Changing an antibody Fv against a Sulfobacillus DUF2442 protein

The target is a DUF2442 domain-containing protein from Sulfobacillus, possibly just one domain of it: MHPPTRRIQRVFPIYPTYLLLEFDTGEYRIADFSAEVERGGKLFEPLKQWAFFRQVQVDEDQISIVWPNGLDVDPGVLYVESKPITIRQLMES

The starting Fv, numbered sequentially along each chain: VH: QVQLVQSGAEVKKPGASVKVSCKASGYTLIFAEMHWVRQAPGQRPEWMGWINTKRGITKYSQKFQDRVNLTRDTSASTVFMELINLRFEDTAIYYCIRFGSQTPWGQGTLVTVSS VL: EIVLTQSPLSLPVTLGQPASISCRSSQDVLDSGGNSFLNWFQQRPGQSPRRLIYKASNRASGVPDRFSGSGSGTDFTLRISRVEAEDIGVYYCMQFLRYPLTFGQGTRLEIK

Here is the predicted structure of the unmutated complex.
């Protein structure tokens, strides 16, 4: 059985530097970008600012996420780097 | 804009190996799914595998899994495809691709296997 | 693995006339949300492929509006409303729903 490709449906930035990700299957996962924020550098330094971090969007074909400076993250990478969250946890927020 | 620039054409003998590089500009390769596809003369494109550049995790098509090795050097924004035990039927143009938002293809690298 | 079958494999067309290319998949390419993950690529002579259509019907950025895609599930069509000289090349459908990623045989578009 061959695995499916991964596809991002929606992304929700969470302060400080977390993303809530909804995959096309309805699965929700949390990605933690704090290490990338601490790393800094040309592409990552803007992520230190919440106003910039929260501008993340899913691209038009639902394959990846992107920030305005061109930093993008492909969905298979997001899946490996994120942790699952249950529907009960989402409803309690 | 995203550009993928591949290393130049190669001529190899049967039994040799080849390593093709693919350097990205305009995008970081830290968080990329980088794919490799080949196209033999007059044939449809054939997916070989991909590499998760963050972790170095790879997935290969069953056809190539015993002969292909994908690696990356994220500090150089470069991924590599190595194919070993080359045969005449491995003569093809090899492409790197990021199927993400813009779906750029490299310019292709002709590998010719000839005795 | 999901097999994609294109027809016709060769398509001679007069400049200014419409062209249609069919792609049929051996399994549906629907995700759980009902989107068909089928792409169309154009490969001009001597060039690498470029994406024309994603998710069956959405034009990629920079693609002229004379290109359109339609279909869902297993049956898909690429249409060029008015063929121009620059449209010469080979057109491939490709599914991006599950590994291994697979392509159709290609349709060679030629001017009569």
């Amino acid at each position: 059985m061959h695995p499916p490709t991964r596809r991002i449906q929606r992304v929700f930035p969470i302060y400080p530097t977390y993303l809530l990700l909804e995959f096309d299957t309805g699965e929700y996962r949390i990605a933690d970008f704090s290490a990338e924020v601490e790393r800094g550098g040309k592409l990552f330094e803007p992520l230190k600012q919440w106003a910039f971090f929260r501008q993340v969007q899913v691209d038009e074909d639902q394959i990846s996420i992107v920030w305005p400076n061109g930093l993008d993250v492909d969905p298979g990478v997001l899946y490996v780097e994120s942790k699952p969250i249950t529907i009960r946890q989402l409803m309690e927020s | 804009q995203v550009q993928l620039v591949q290393s130049g054409a190669e001529v190899k003998k049967p039994g040799a190996s080849v390593k093709v590089s693919c350097k990205a500009s305009g995008y970081t390769l830290i968080f990329a799914e980088m794919h490799w596809v080949r196209q033999a003369p007059g044939q449809r494109p054939e997916w070989m595998g991909w590499i998760n550049t963050k972790r170095g995790i790879t997935k290969y098509s069953q056809k190539f899994q015993d002969r292909v090795n994908l690696t990356r050097d994220t500090s150089a924004s470069t991924v590599f495809m190595e194919l070993i035990n080359l045969r005449f039927e491995d003569t093809a143009i090899y492409y790197c691709i990021r199927f993400g938002s813009q779906t750029p293809w490299g310019q292709g690298t002709l590998v010719t296997v000839s005795s | 693995e999901i097999v994609l079958t294109q027809s016709p494999l060769s398509l001679p067309v007069t400049l200014g006339q419409p062209a249609s290319i069919s792609c049929r998949s051996s399994q549906d390419v629907l995700d759980s949300g009902g989107n068909s993950f089928l792409n169309w690529f154009q490969q001009r002579p001597g060039q690498s492929p470029r994406r024309l259509i994603y998710k069956a019907s959405n034009r990629a950025s920079g693609v002229p509006d004379r290109f359109s895609g339609s279909g869902s599930g297993t049956d898909f069509t690429l249409r060029i409303s008015r063929v121009e000289a620059e449209d010469i090349g080979v057109y491939y459908c490709m599914q991006f729903l599950r590994y291994p990623l697979t392509f159709g045989q290609g349709t060679r578009l030629e001017i009569k």

All structures and outcomes here are computed predictions, not measurements.

What happens when light-chain N35Q, F96M and Y99K are made together?

Result: the mutant is predicted to bind far worse than the start, which remains the running best. Light-chain Y99 in CDR-L3 lies along target P3, P4 and T5, hydrogen bonding to P3 backbone to backbone; lysine only grazes them. Methionine loses the ring's contacts with target T5 and I63, and glutamine finds no steady partner. Aromatic rings suit prolines, so losing the tyrosine is a plausible cause, though not an isolated one.

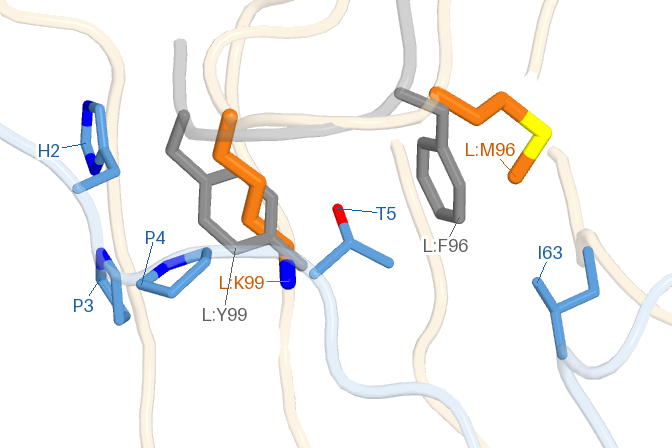
Light-chain Y99K and F96M beside target H2 to T5 and I63, with old side chains gray, new ones orange and target residues blue. These views use one predicted model apiece and draw its polar contacts as dashes; the text follows the consensus of the predictions, so the two can differ.

What about heavy-chain S101N with light-chain Y99Q?

Result: predicted binding is far worse, and neither replacement is kept. Glutamine preserves the backbone bond to target P3 but not the packing along P3 to T5, suggesting that this bond alone is insufficient. In CDR-H3, asparagine also loosens serine's contact with target D59.

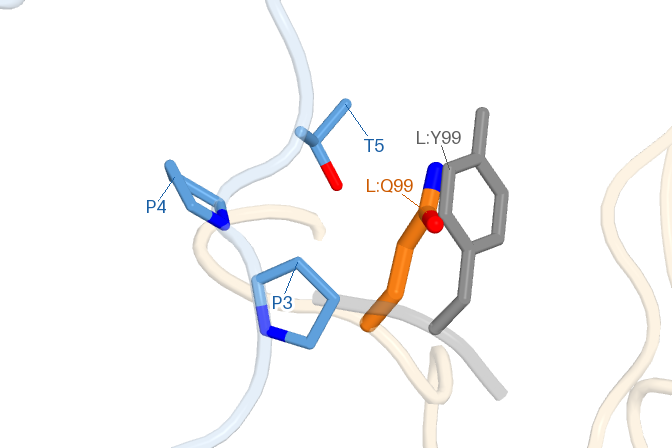
Light-chain Y99Q beside target P3, P4 and T5.

How do light-chain S32G and P100D fare?

Result: the pair is predicted to bind worse and is dropped. Glycine in CDR-L1 gives up serine's hydrogen bond to the backbone of target D24, while aspartate touches target H2 as proline did. Either could be responsible.

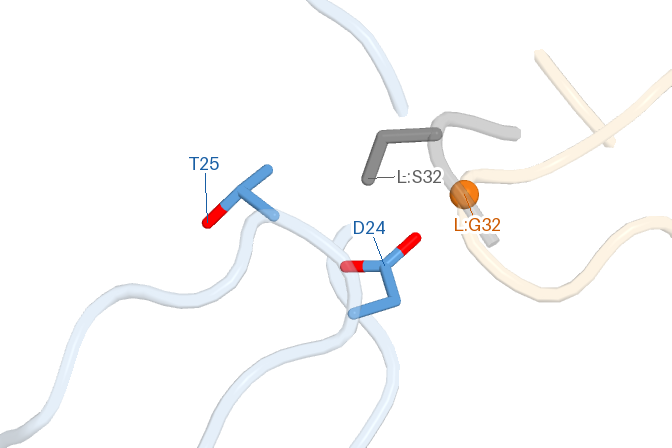
Light-chain S32G beside target D24 and T25.

And light-chain Y54K combined with Y99Q?

Result: this mutant is predicted to bind far worse, so the start stays. Framework Y54 had hydrogen bonded to target E60 and rested against D61. Lysine might seem suited to those acids, but no reliable pose emerges, so new contacts cannot be read. Light-chain Y99 is again among the losses.

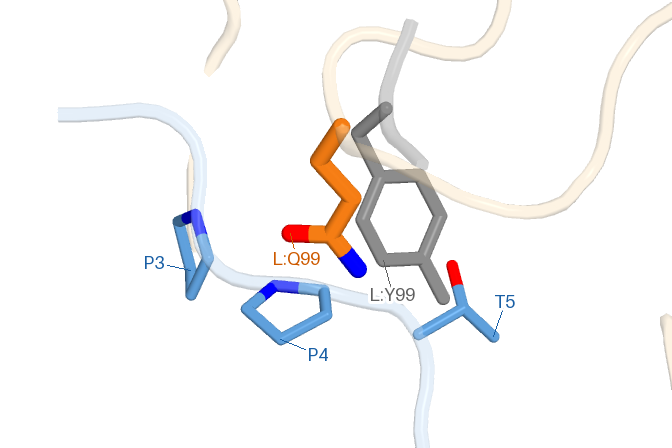
Light-chain Y99Q with target P3, P4 and T5.

What follows from heavy-chain E33D and light-chain R98F?

Result: predicted binding is about the same, and the start is retained. Aspartate in CDR-H1 keeps the bonds to target D74 and G76 and adds one to the V77 backbone, but brings its negative charge close to D74. Phenylalanine settles against target H2 and P4, which arginine only brushed. Gains and costs may cancel.

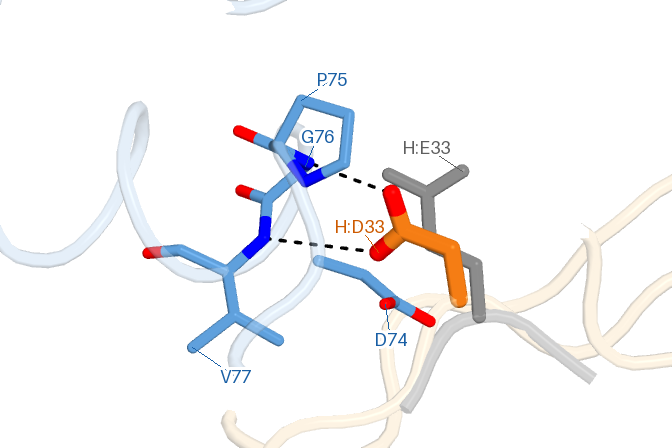
Heavy-chain E33D beside target D74 to V77.

What do heavy-chain F99R and light-chain R98Y do?

Result: the mutant is predicted to bind better and becomes the running best. Heavy-chain F99 in CDR-H3 hardly reached target I63. Arginine, long and rich in hydrogen-bond donors, lies against T5 and I63 and bonds to T5 and the R6 backbone. Tyrosine covers target H2 and P4. Phenylalanine did likewise without a net gain, which hints at the arginine, but its companion replacement differed.

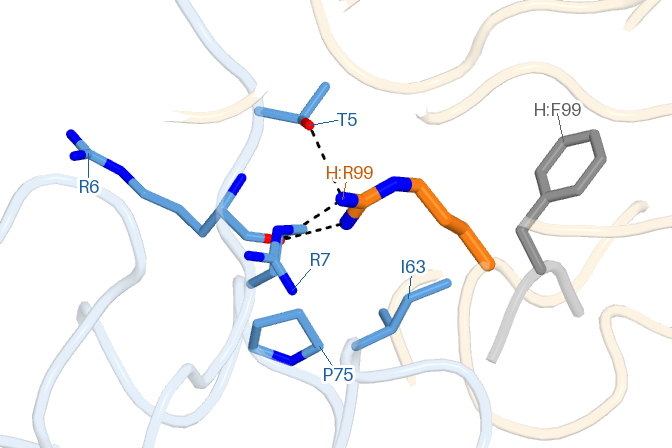
Heavy-chain F99R among target T5, R6, R7, I63 and P75.

What comes of heavy-chain G100R with light-chain D31S and F37R?

Result: binding is predicted to be better, and all three enter the running best. Where glycine offered no side chain, heavy-chain R100 forms a salt bridge with target D72. Light-chain R37 donates hydrogen bonds to the backbone of target D61 and Q62, though it sits near the positive R7, and serine gives up aspartate's salt bridge to R7. The new bonds to this acidic region probably outweigh those costs.

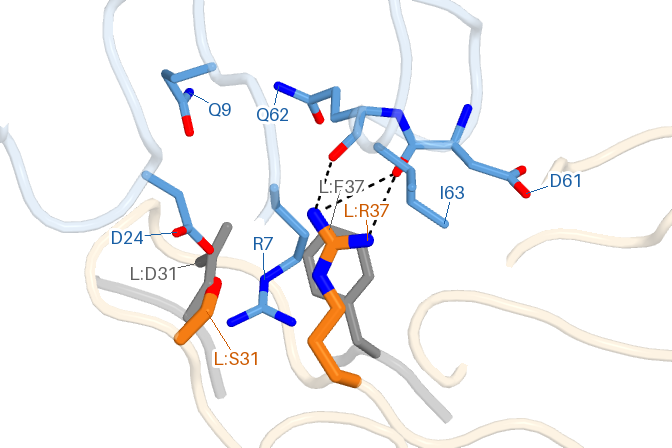
Light-chain F37R and D31S near target R7, D24, D61 and Q62.

How does the design respond to heavy-chain R55I and S101K?

Result: it is predicted to bind far worse, and both are discarded. Isoleucine in CDR-H2 exchanges a salt bridge to target E81 for contact with V80. Yet heavy-chain K54 takes over E81, and the new lysine pairs with target E60, while heavy-chain Q102 loses its bond there. These exchanges do not readily explain so large a drop.

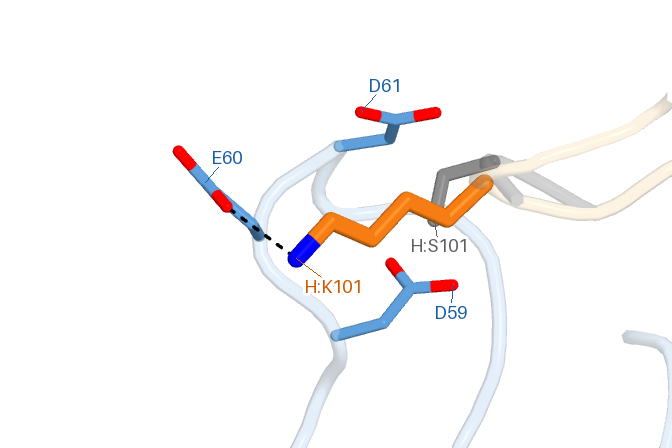
Heavy-chain S101K beside target D59, E60 and D61.

What about heavy-chain A32G alongside light-chain S32I?

Result: predicted binding is worse, leaving the running best unchanged. Glycine, like alanine, scarcely meets target D74 and V77, while isoleucine gains contact with target D24 and T25. A hydrophobic group may suit that polar spot poorly, or glycine may loosen CDR-H1; the contacts do not decide.

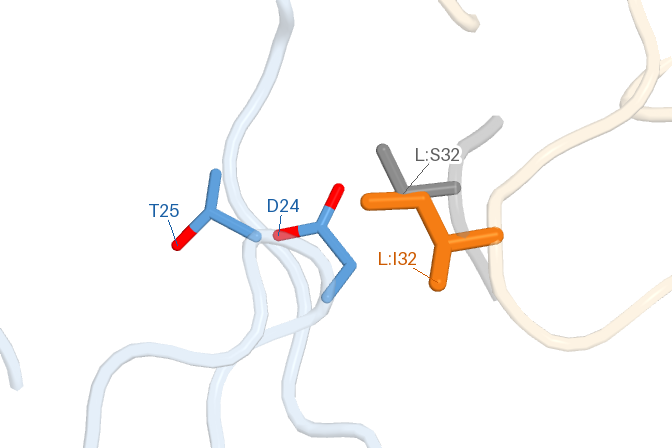
Light-chain S32I beside target D24 and T25.

What is the effect of light-chain F96D and L97A?

Result: this pair is predicted to bind better and is carried forward. Both CDR-L3 positions keep their backbone hydrogen bonds, aspartate to target T5 and R7, alanine to T5. The ring's contact with T5 disappears, and heavy-chain R99 packs there. Smaller side chains may make room, and an acid may suit the nearby arginines, although no salt bridge to the target appears.

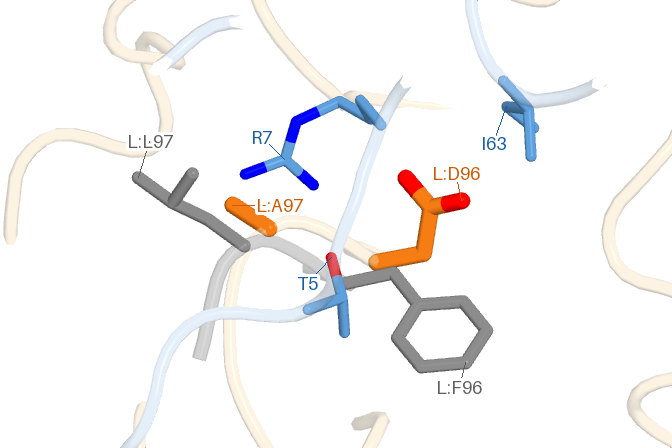
Light-chain F96D and L97A near target T5, R7 and I63.

How do heavy-chain R99Y and light-chain A97P compare?

Result: the mutant is predicted to bind worse and is set aside. Tyrosine touches target R7 and I63 but loses arginine's hydrogen bonds to T5 and R6, whereas proline preserves alanine's backbone bonds. That points toward the arginine's polar reach, without excluding a cost from proline.

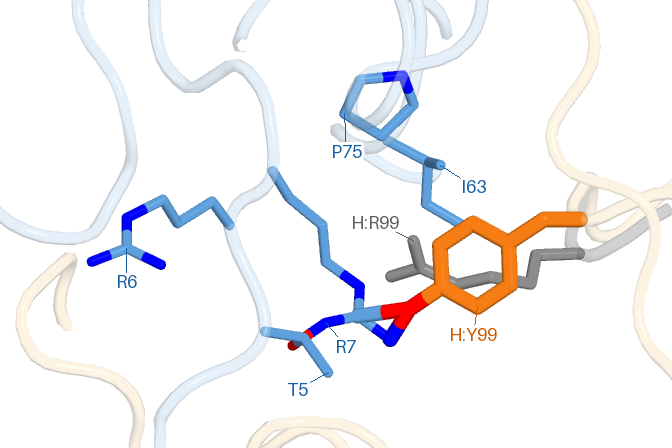
Heavy-chain R99Y among target T5, R6, R7, I63 and P75.

What happens with light-chain S32G, G33Y and R37I?

Result: predicted binding hardly changes, and none is adopted. Glycine makes a backbone bond with target D24, and tyrosine reaches Q9. Isoleucine keeps contact with target R7, shedding both the charge repulsion and the bond to the D61 backbone. CDR-L1 seems to allow several comparable arrangements.

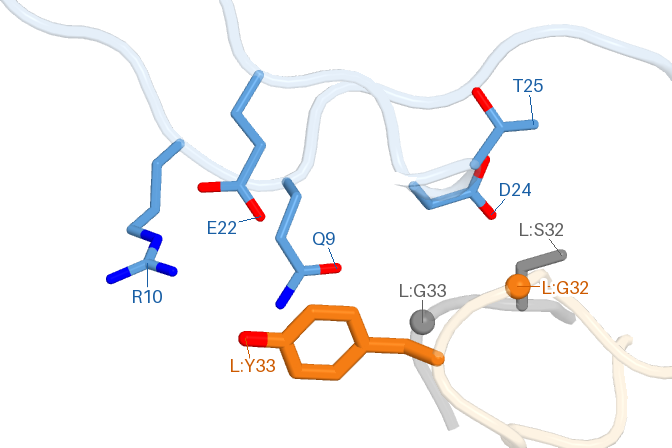
Light-chain G33Y and S32G near target Q9, D24 and T25.

And heavy-chain Y27S and R98K with light-chain Y98T?

Result: the prediction is far worse binding, so the running best stands. Heavy-chain Y27 had leaned on target L43 and hydrogen bonded to D72; serine does neither. Threonine largely withdraws from target H2, P3 and P4. Since lysine retains the salt bridges to target D72 and D74, the lost tyrosines are the likelier causes.

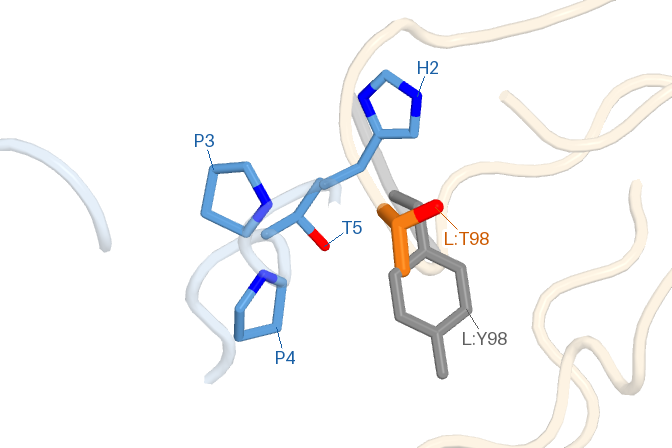
Light-chain Y98T beside target H2 to T5.

What do heavy-chain F31W and N52L bring?

Result: the mutant is predicted to bind about as well and is not kept. Phenylalanine already meets target E36, F44, V73 and V77; tryptophan adds F33, L78, E81 and a hydrogen bond to E36. Leucine spreads from target V77 onto G76 and V80, but heavy-chain E33 and W50 lose packing against G76. Broader contact need not mean a better prediction.

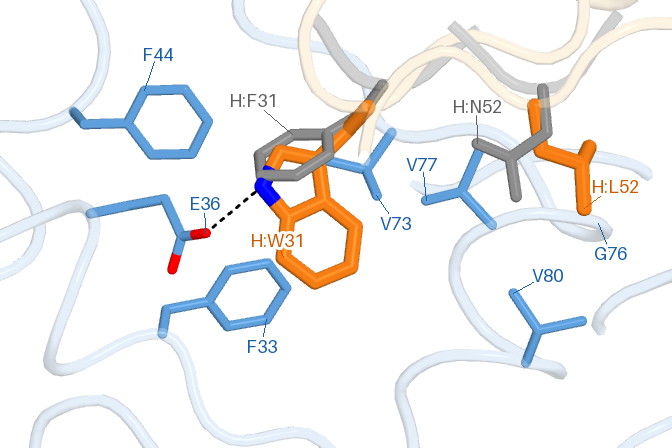
Heavy-chain F31W and N52L near target E36, F44, V73, V77 and V80.

What about heavy-chain R100K with light-chain Y54S?

Result: predicted binding stays about level, and the running best is unchanged. Lysine keeps the salt bridge to target D72, though not arginine's reach to D59 and S64. Serine trades the ring's contact with target E60 and D61 for a hydrogen bond to D61. A positive charge near D72 may be what matters most.

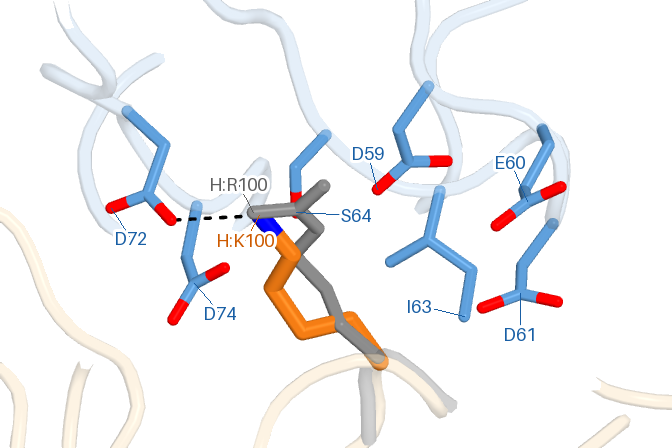
Heavy-chain R100K near target D59, S64, D72 and D74.

How do heavy-chain F31S and light-chain S32K fare?

Result: there is little predicted difference, and neither is retained. Serine loses target E36, F44 and V77 but keeps V73 and the backbone bond with D74, and adds a bond to the D72 backbone. Lysine shifts contact from target D24 to T25. Phenylalanine, tryptophan and serine at heavy-chain 31 all share the D74 bond, which may count for more than size.

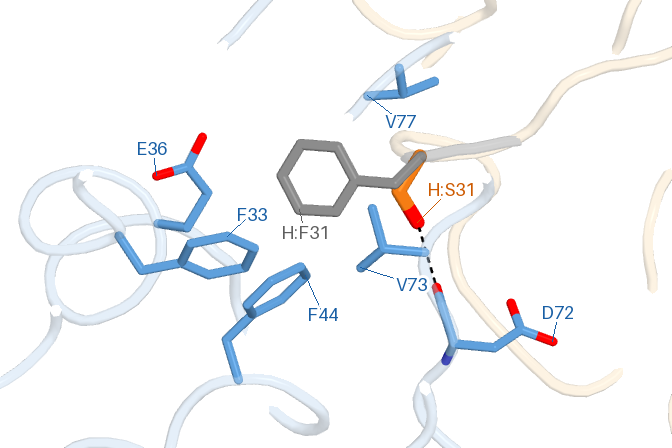
Heavy-chain F31S near target E36, F44, D72, V73 and V77.

What follows from heavy-chain Q102L and light-chain L101H?

Result: this mutant is predicted to bind worse and is dropped. Leucine cannot make glutamine's hydrogen bond to target E60 and loses steady contact. Histidine moves against target T5, while heavy-chain R99 loses its hold there and heavy-chain R98 its salt bridge to target D74. Both replacements may therefore cost CDR-H3 polar contacts.

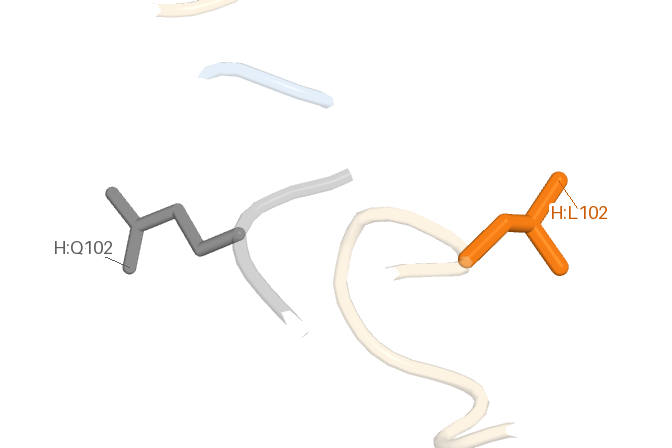
Heavy-chain Q102L, with the old binder laid onto the new pose and no target residue near enough to draw.

What happens with heavy-chain E33V and I57W plus light-chain D96I?

Result: binding is predicted to be far worse, and all are rejected. Valine loses glutamate's hydrogen bonds to target D74 and G76. Tryptophan extends beyond target V80 to H2, P3, G76 and V77, and the new isoleucine meets D61 instead of bonding to T5 and R7. The whole pose shifts, so the lost bonds may reflect displacement as much as any single replacement.

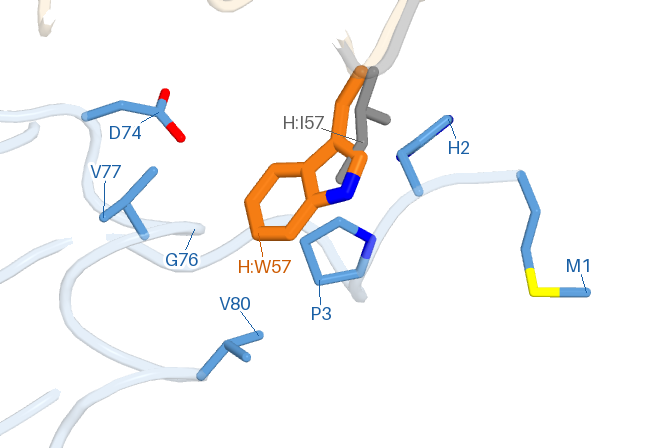
Heavy-chain I57W near target H2, P3, G76, V77 and V80, with the old binder laid onto the new pose.

The best design overall carries heavy-chain F99R and G100R with light-chain D31S, F37R, F96D, L97A and R98Y. It is predicted to bind far better than the start, with a confidently modelled interface: VH: QVQLVQSGAEVKKPGASVKVSCKASGYTLIFAEMHWVRQAPGQRPEWMGWINTKRGITKYSQKFQDRVNLTRDTSASTVFMELINLRFEDTAIYYCIRRRSQTPWGQGTLVTVSS VL: EIVLTQSPLSLPVTLGQPASISCRSSQDVLSSGGNSRLNWFQQRPGQSPRRLIYKASNRASGVPDRFSGSGSGTDFTLRISRVEAEDIGVYYCMQDAYYPLTFGQGTRLEIK

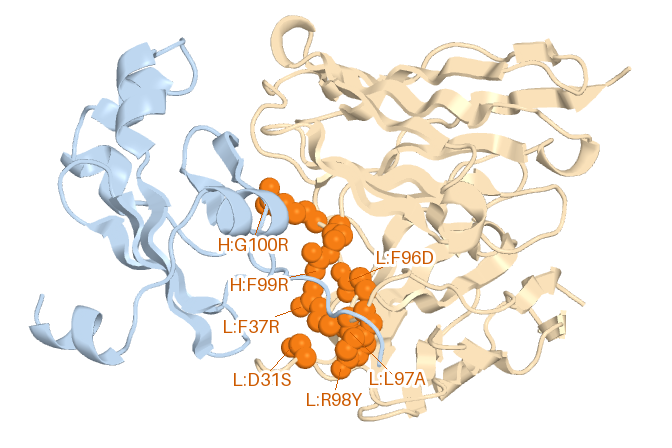
The final complex, target pale blue and binder pale orange, with side chains that differ from the start as orange spheres.

What does this target want from a binder? Along its H2 to T5 stretch, the predictions favor aromatic rings at light-chain 98 and 99, with aspartate and alanine at 96 and 97 bonding through the backbone. For its acidic D59, E60, D61, D72 and D74, they favor positive side chains at heavy-chain 98 and 100 and a hydrogen-bond donor at 102. Arginine at heavy-chain 99 links target T5, R6 and I63. Heavy-chain Y27 and an acid at 33 hold the target's D72 to G76 segment, and heavy-chain K54 and R55 pair with target E36 and E81.

Heavy-chain 31 and parts of CDR-L1 appear more forgiving. The predictions disfavor mutants that remove the tyrosines at light-chain 98 and 99 or heavy-chain 27, enlarge heavy-chain S101, or put hydrophobic groups in place of the heavy chain's polar contacts. Because every replacement comes with others, these preferences remain inferences from combinations.